# A nanobody against a Nitrospirota outer membrane lipoprotein

A tyrosine on one of the target's helices met all three binding loops of the starting nanobody. The target was an outer membrane lipoprotein from Nitrospirota, possibly just one domain of it. All structures and binding effects here came from computation, not experiment.

Target sequence: MEMKKSTWRKGVILSILALLLTSPLMAEENPYDKAVRAYMKKDFRTAVKYLKEYVAQKPDAQAYYLLGYALYKQKRHAESAKYFEEAYILDPNISPVITK

Starting nanobody: QVQLQESGGGLVQPGGSLRLSCAASGFTSDLAYMGWFRQAPGKEREFVAASDLIIGGTNYADSVKGRFTISTDNAKNTVYLQMNSLNSGDTAVYYCAALLLFVSIRFAEENVSYWGQGTQVTVSS

That tyrosine was Tyr69, with residues numbered sequentially along each chain rather than by an antibody scheme. Each round made one change to the current lead, the best binder up to that point.

## CDR3 and CDR2 against the helices and neighboring loop

Round 1 tested leucine 101 to asparagine, at a CDR3 residue that lay against target Tyr39 and Tyr69. The predicted verdict was a loss. The variant could not be placed reliably on the target. A polar amide was probably a poor partner for the two aromatic rings.

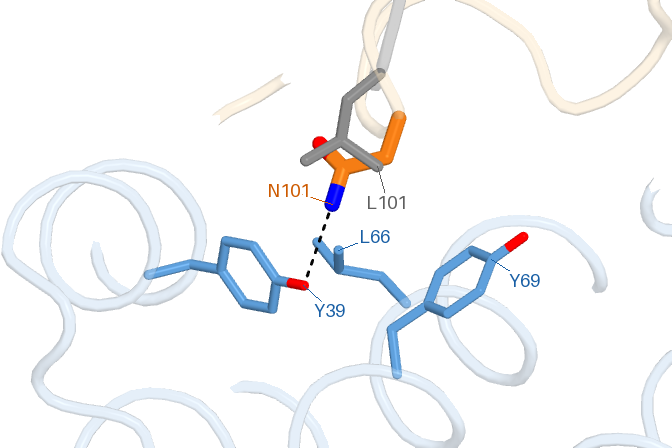
Leucine 101 (gray) to asparagine (orange), with target Tyr39, Leu66 and Tyr69 in blue. Each close-up shows one of several predicted models, with close polar atoms joined by dashes; the text follows the consensus of the predictions, so the two can differ.

Round 2 changed phenylalanine 102 to arginine. The ring had rested on target Val36, Tyr39, Met40 and Leu66, and its backbone hydrogen-bonded to Gln62. The computed outcome was a decline. No dependable pose emerged, likely because this greasy patch offered nothing to offset a charge.

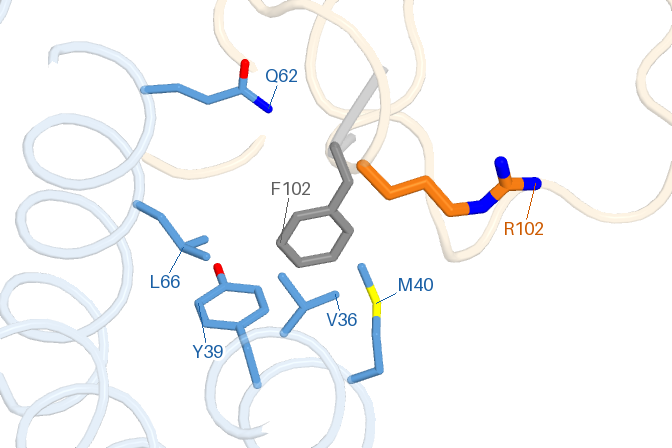
Phenylalanine 102 to arginine, with target Val36, Tyr39, Met40 and Leu66.

In round 3, glycine 57 to leucine altered a CDR2 residue that only grazed target Val97. Predicted affinity turned out lower. The binding geometry became uncertain; leucine may have lacked room, or the loop may have needed glycine's flexibility.

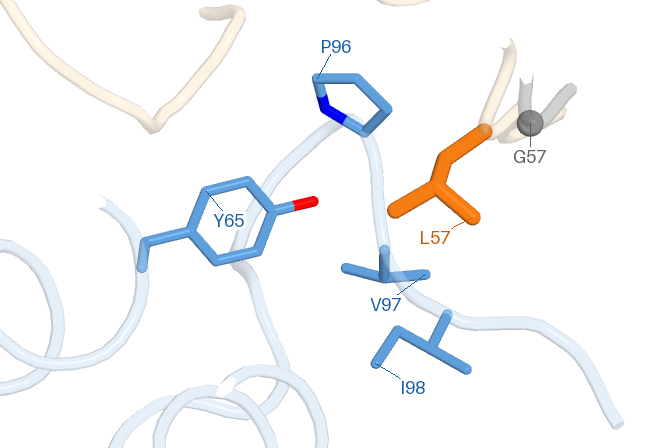
Glycine 57 to leucine, with target Tyr65, Pro96, Val97 and Ile98.

Round 4 tested aspartate 52 to valine in CDR2. The aspartate had hydrogen-bonded to target Tyr69 and touched both it and Val97. The modelled verdict was a loss. There was no trustworthy pose to inspect, but valine's inability to make that hydrogen bond was a plausible cause.

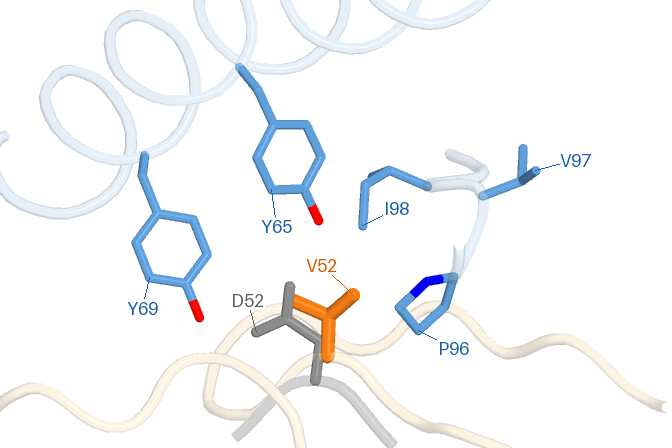
Aspartate 52 to valine, with target Tyr65, Tyr69 and Val97.

Round 5 changed phenylalanine 102 to aspartate, again on the target patch of Val36, Tyr39, Met40 and Leu66. Predicted binding declined steeply, and the variant found no convincing placement. Aspartate presumably both left the patch uncovered and brought a charge that was costly to bury.

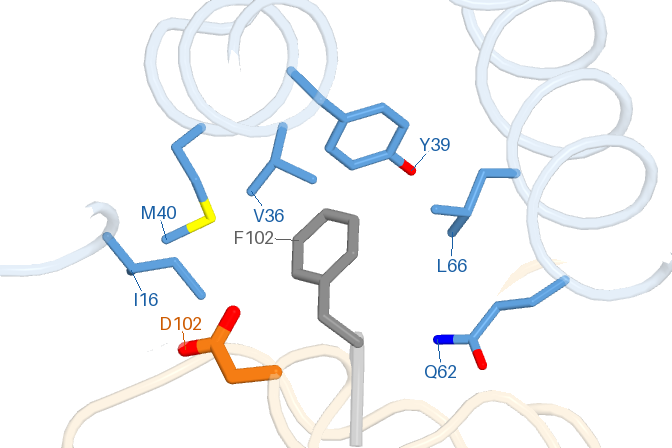
Phenylalanine 102 to aspartate, laid onto the earlier design's pose, with target Val36, Tyr39, Met40 and Leu66.

In round 6, valine 103 to lysine replaced a CDR3 residue that brushed target Gln62. Computed affinity was essentially unchanged, and valine stayed. Lysine made the same glancing contact, suggesting that this side chain mattered little. Elsewhere, binder Leu101 reached target Leu66, while binder Asn59 lost its hydrogen bond to target Ser95.

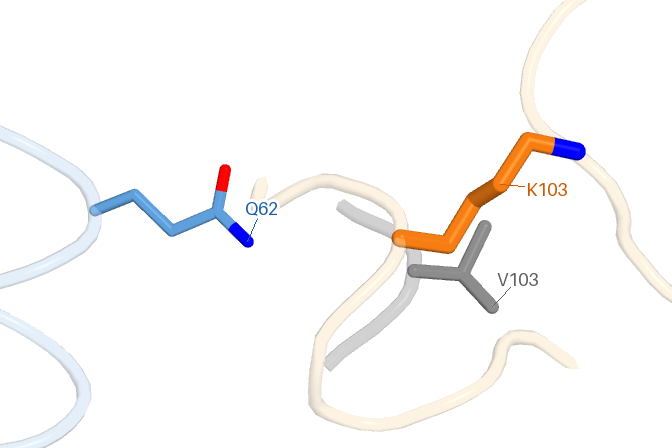
Valine 103 to lysine, with target Gln62.

Round 7 tested aspartate 52 to histidine, revisiting the residue that bonded to target Tyr69 and touched Val97. The predicted verdict was a heavy loss, with no reliable pose. Taken with valine, this suggested that the site needed a compact hydrogen-bond acceptor and that a polar ring was no substitute.

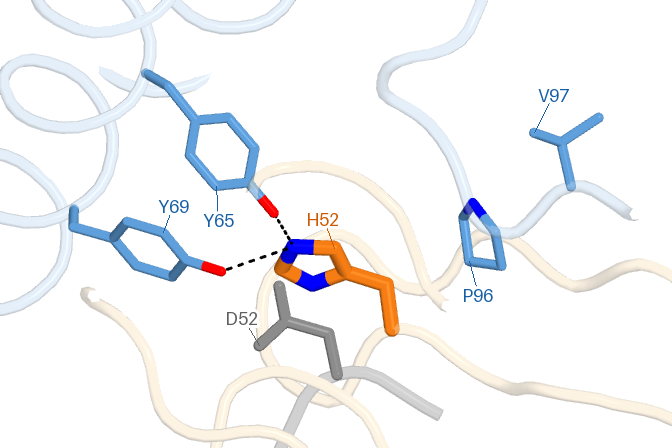
Aspartate 52 to histidine, with target Tyr65, Tyr69, Pro96 and Val97.

## CDR3 along the helical face

Round 8 changed leucine 101 to proline, where the binder leaned on target Tyr39 and Tyr69. Modelled binding improved, and this variant became the current lead. Proline kept both tyrosines and added target Leu66. Binder Ala32 now met target Tyr69, and binder Phe102 gained a backbone hydrogen bond to target Tyr32 while leaving Tyr39. The bond from binder Asn59 to target Ser95 disappeared. Proline may have stiffened the loop in a useful shape while keeping the contact nonpolar.

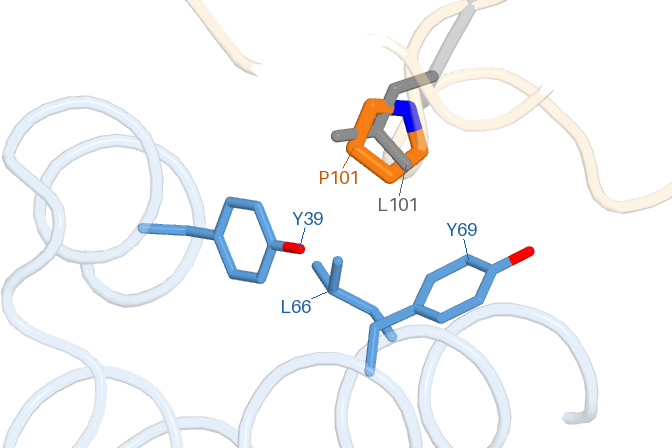
Leucine 101 to proline, with target Tyr39, Leu66 and Tyr69.

Round 9 brought phenylalanine 102 to tryptophan. The phenylalanine had covered target Val36, Met40 and Leu66, with backbone hydrogen bonds to Tyr32 and Gln62. Predicted affinity turned out higher, and the change was kept. Tryptophan held Tyr32, Val36 and Met40 and recovered Tyr39, though it gave up Leu66 and Gln62 in this model. Its broader ring probably covered the hydrophobic patch better.

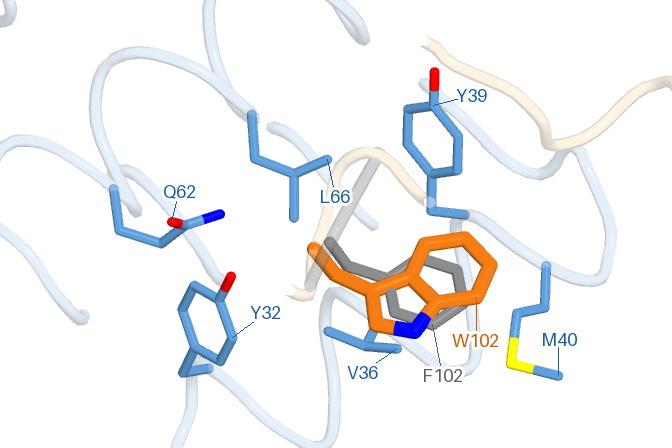
Phenylalanine 102 to tryptophan, with target Tyr32, Val36, Tyr39 and Met40.

Round 10 tested isoleucine 105 to leucine, at a residue nestled among target Ala61, Gln62, Tyr65 and Ile94. The computed verdict was a loss. Leucine touched the same residues and also showed a backbone-to-backbone hydrogen bond with target Ser95, so the contacts did not explain the result.

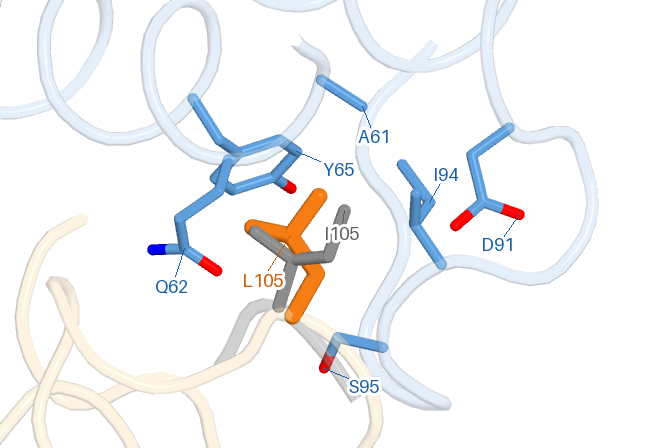
Isoleucine 105 to leucine, with target Ala61, Gln62, Tyr65, Ile94 and Ser95.

## The Ser95 loop and the Met40 patch

Round 11 changed tyrosine 33 to lysine in CDR1. The tyrosine had hydrogen-bonded to target Tyr69 and lain against Pro96. The predicted outcome was an improvement, and Lys33 joined the current lead. Lysine kept Pro96 and bonded instead to the backbone of target Ser95. The backbones of binder Ser104 and Phe107 also gained hydrogen bonds, to target Gln62 and Ser95 respectively. A slender, flexible chain may have reached the target loop while letting CDR3 settle beside it.

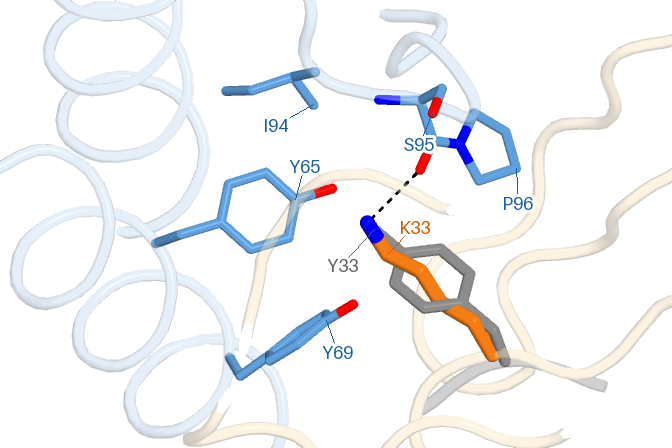
Tyrosine 33 to lysine, with target Tyr69, Ser95 and Pro96.

Round 12 reverted tryptophan 102 to phenylalanine. In the current lead, tryptophan spanned target Val36, Tyr39, Met40 and Leu66, with its backbone bonded to Tyr32. Modelled affinity came out lower, so tryptophan stayed. Phenylalanine lost Tyr39, and backbone bonds to target Gln62 shifted from binder residues 101 and 104 to 102 and 103. Binder Ile55 gained target Val97, while binder Asn59 left target Pro96. The comparison again suggested that the larger ring's reach mattered.

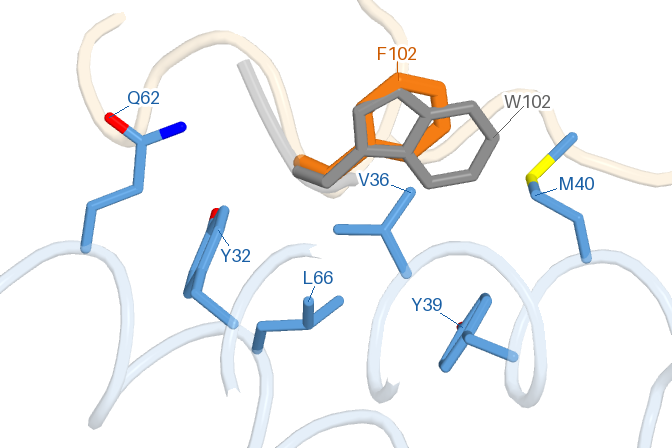
Tryptophan 102 to phenylalanine, with target Val36, Tyr39, Met40 and Gln62.

## CDR1 and CDR2 around Tyr69 and the rim

Round 13 tested serine 29 to glycine, at a CDR1 position with no lasting hold on the target. The predicted verdict was neutral, and serine was retained. Glycine only skimmed target Lys42, consistent with a position at the edge of the interface.

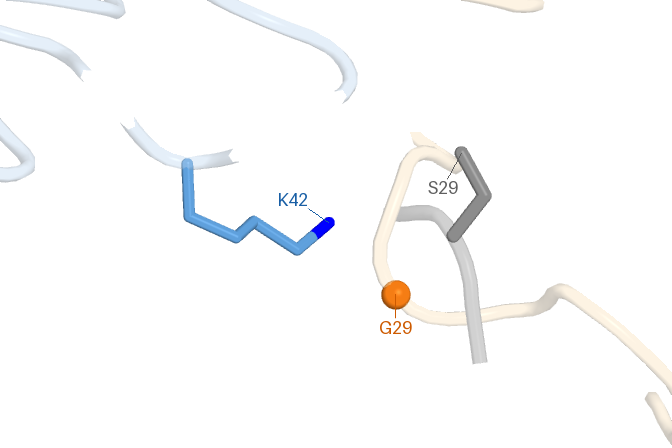
Serine 29 to glycine, with target Lys42.

Round 14 changed isoleucine 54 to asparagine in CDR2, where the side chain had pressed on target Tyr69, Tyr72 and Lys73. Computed binding declined. Asparagine kept Tyr69 and hydrogen-bonded to Lys73 but lost Tyr72, and binder Trp102 slipped off target Leu66. The new polar bond apparently did not repay the lost nonpolar contact.

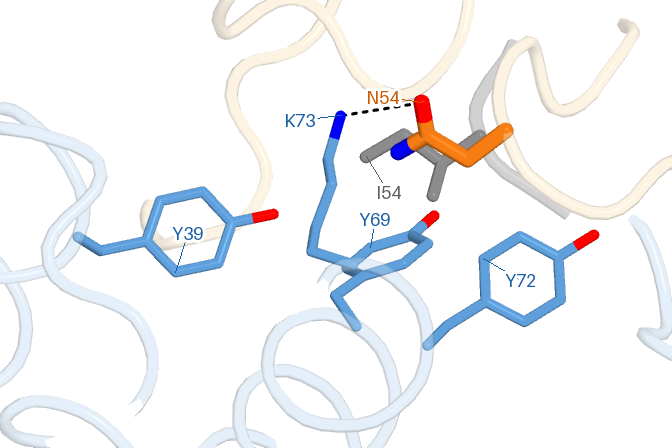
Isoleucine 54 to asparagine, with target Tyr69, Tyr72 and Lys73.

In round 15, threonine 58 to serine trimmed a CDR2 residue in faint contact with target Pro96. Expected affinity stayed about the same, and the current lead stood. Serine made no consistent contact, binder Asn59 left target Pro96, and binder Phe107 lost a backbone bond to target Ser95. Those contacts seemed to count for little here.

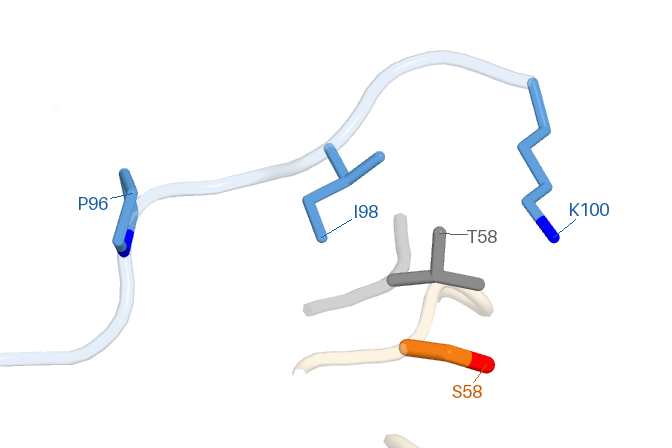
Threonine 58 to serine, with target Pro96, Ile98 and Lys100.

Round 16 tested alanine 32 to glutamine, at a CDR1 residue that sat against target Tyr69. The modelled verdict was a large loss. Glutamine still touched Tyr69 and even hydrogen-bonded to it, but binder Trp102 lost target Leu66 and binder Ser104 lost its bond to target Gln62. The longer side chain may have nudged CDR3 out of its best fit.

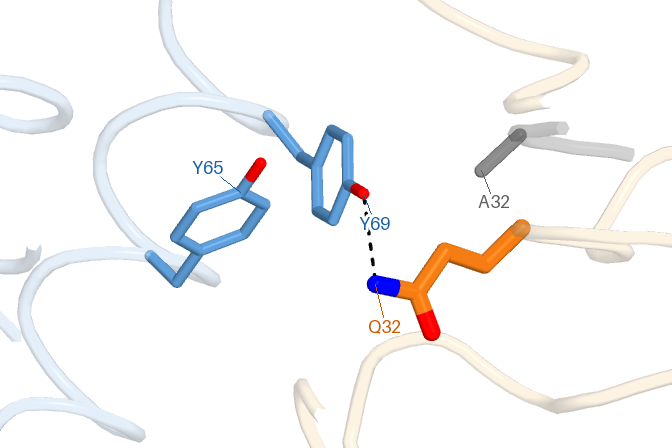
Alanine 32 to glutamine, with target Tyr65 and Tyr69.

Round 17 changed lysine 33 to arginine. Lysine had bonded to the backbone of target Ser95 and rested on Pro96. The predicted outcome was a decline. Arginine kept the Ser95 bond and added one to target Tyr65, but left Pro96. Binder Trp102 gained packing against target Tyr32, while binder Ile105 and Phe107 lost backbone bonds to Ser95. With the charge unchanged, the wider tip was the likely problem, disturbing CDR3's pairing with the target loop.

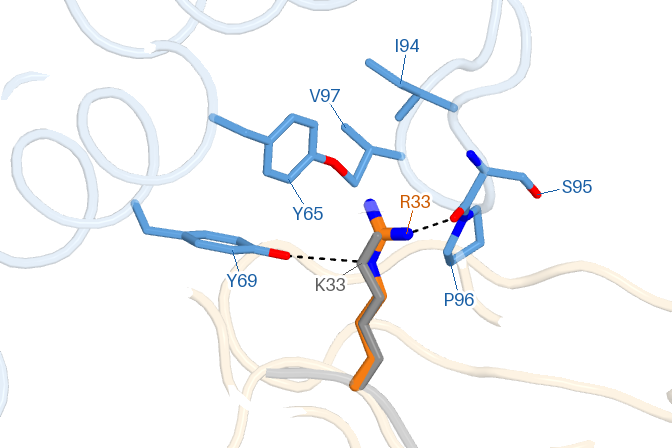
Lysine 33 to arginine, with target Tyr65, Ser95 and Pro96.

In round 18, isoleucine 54 to leucine reshaped the side chain lying on target Tyr69, Tyr72 and Lys73. Computed affinity turned out lower. Leucine held Tyr69 and Lys73 but, like asparagine, missed Tyr72. Reaching that ring appeared to depend on isoleucine's branching as well as its nonpolar character.

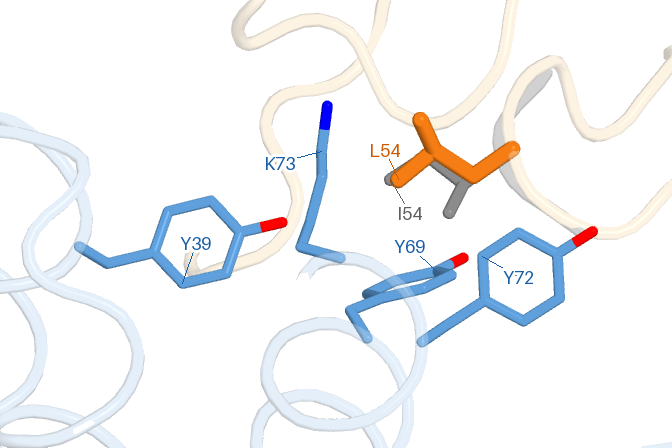
Isoleucine 54 to leucine, with target Tyr69, Tyr72 and Lys73.

## The whole interface

The best design carried tyrosine 33 to lysine, leucine 101 to proline and phenylalanine 102 to tryptophan. It was predicted to bind far better than the starting nanobody, and its interface was modelled with confidence.

Final nanobody: QVQLQESGGGLVQPGGSLRLSCAASGFTSDLAKMGWFRQAPGKEREFVAASDLIIGGTNYADSVKGRFTISTDNAKNTVYLQMNSLNSGDTAVYYCAALLPWVSIRFAEENVSYWGQGTQVTVSS

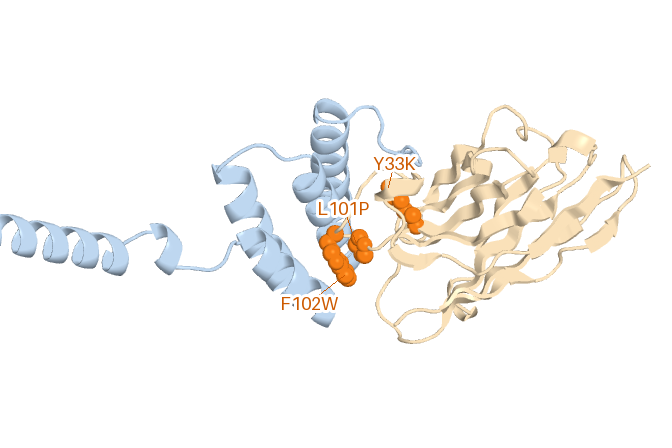
The final complex, with the target pale blue, the binder pale orange and the side chains that differ from the start as orange spheres.

In CDR3, the predictions favored proline at 101 against target Tyr39 and Tyr69, and a large aromatic at 102 across Val36, Tyr39, Met40 and Leu66. They preferred isoleucine to leucine at 105, beside target Tyr65 and Ile94. Around target Tyr69, they favored a small alanine at binder position 32, a hydrogen-bonding aspartate at 52 and an isoleucine at 54 that also reached Tyr72. At binder position 33, lysine suited the target's Ser95 and Pro96 better than tyrosine or arginine did.

Other contacts came from binder residues that were never varied, so their worth remained untested. Asp30 and Arg106 formed salt bridges with target Lys42 and Asp91 respectively, Ile55 lay among target Tyr69, Tyr72, Phe84 and Ile98, and the backbone of Phe107 paired with target Ser95.

The predictions tolerated the changes tried at binder positions 29, 58 and 103 without rewarding them. They argued against charge at 102, a polar amide at 101 or 54, added bulk at 32 or 57, and replacing Asp52. Even close chemical relatives fared worse at 33, 54 and 105, which suggested that this target valued an exact fit above an extra hydrogen bond.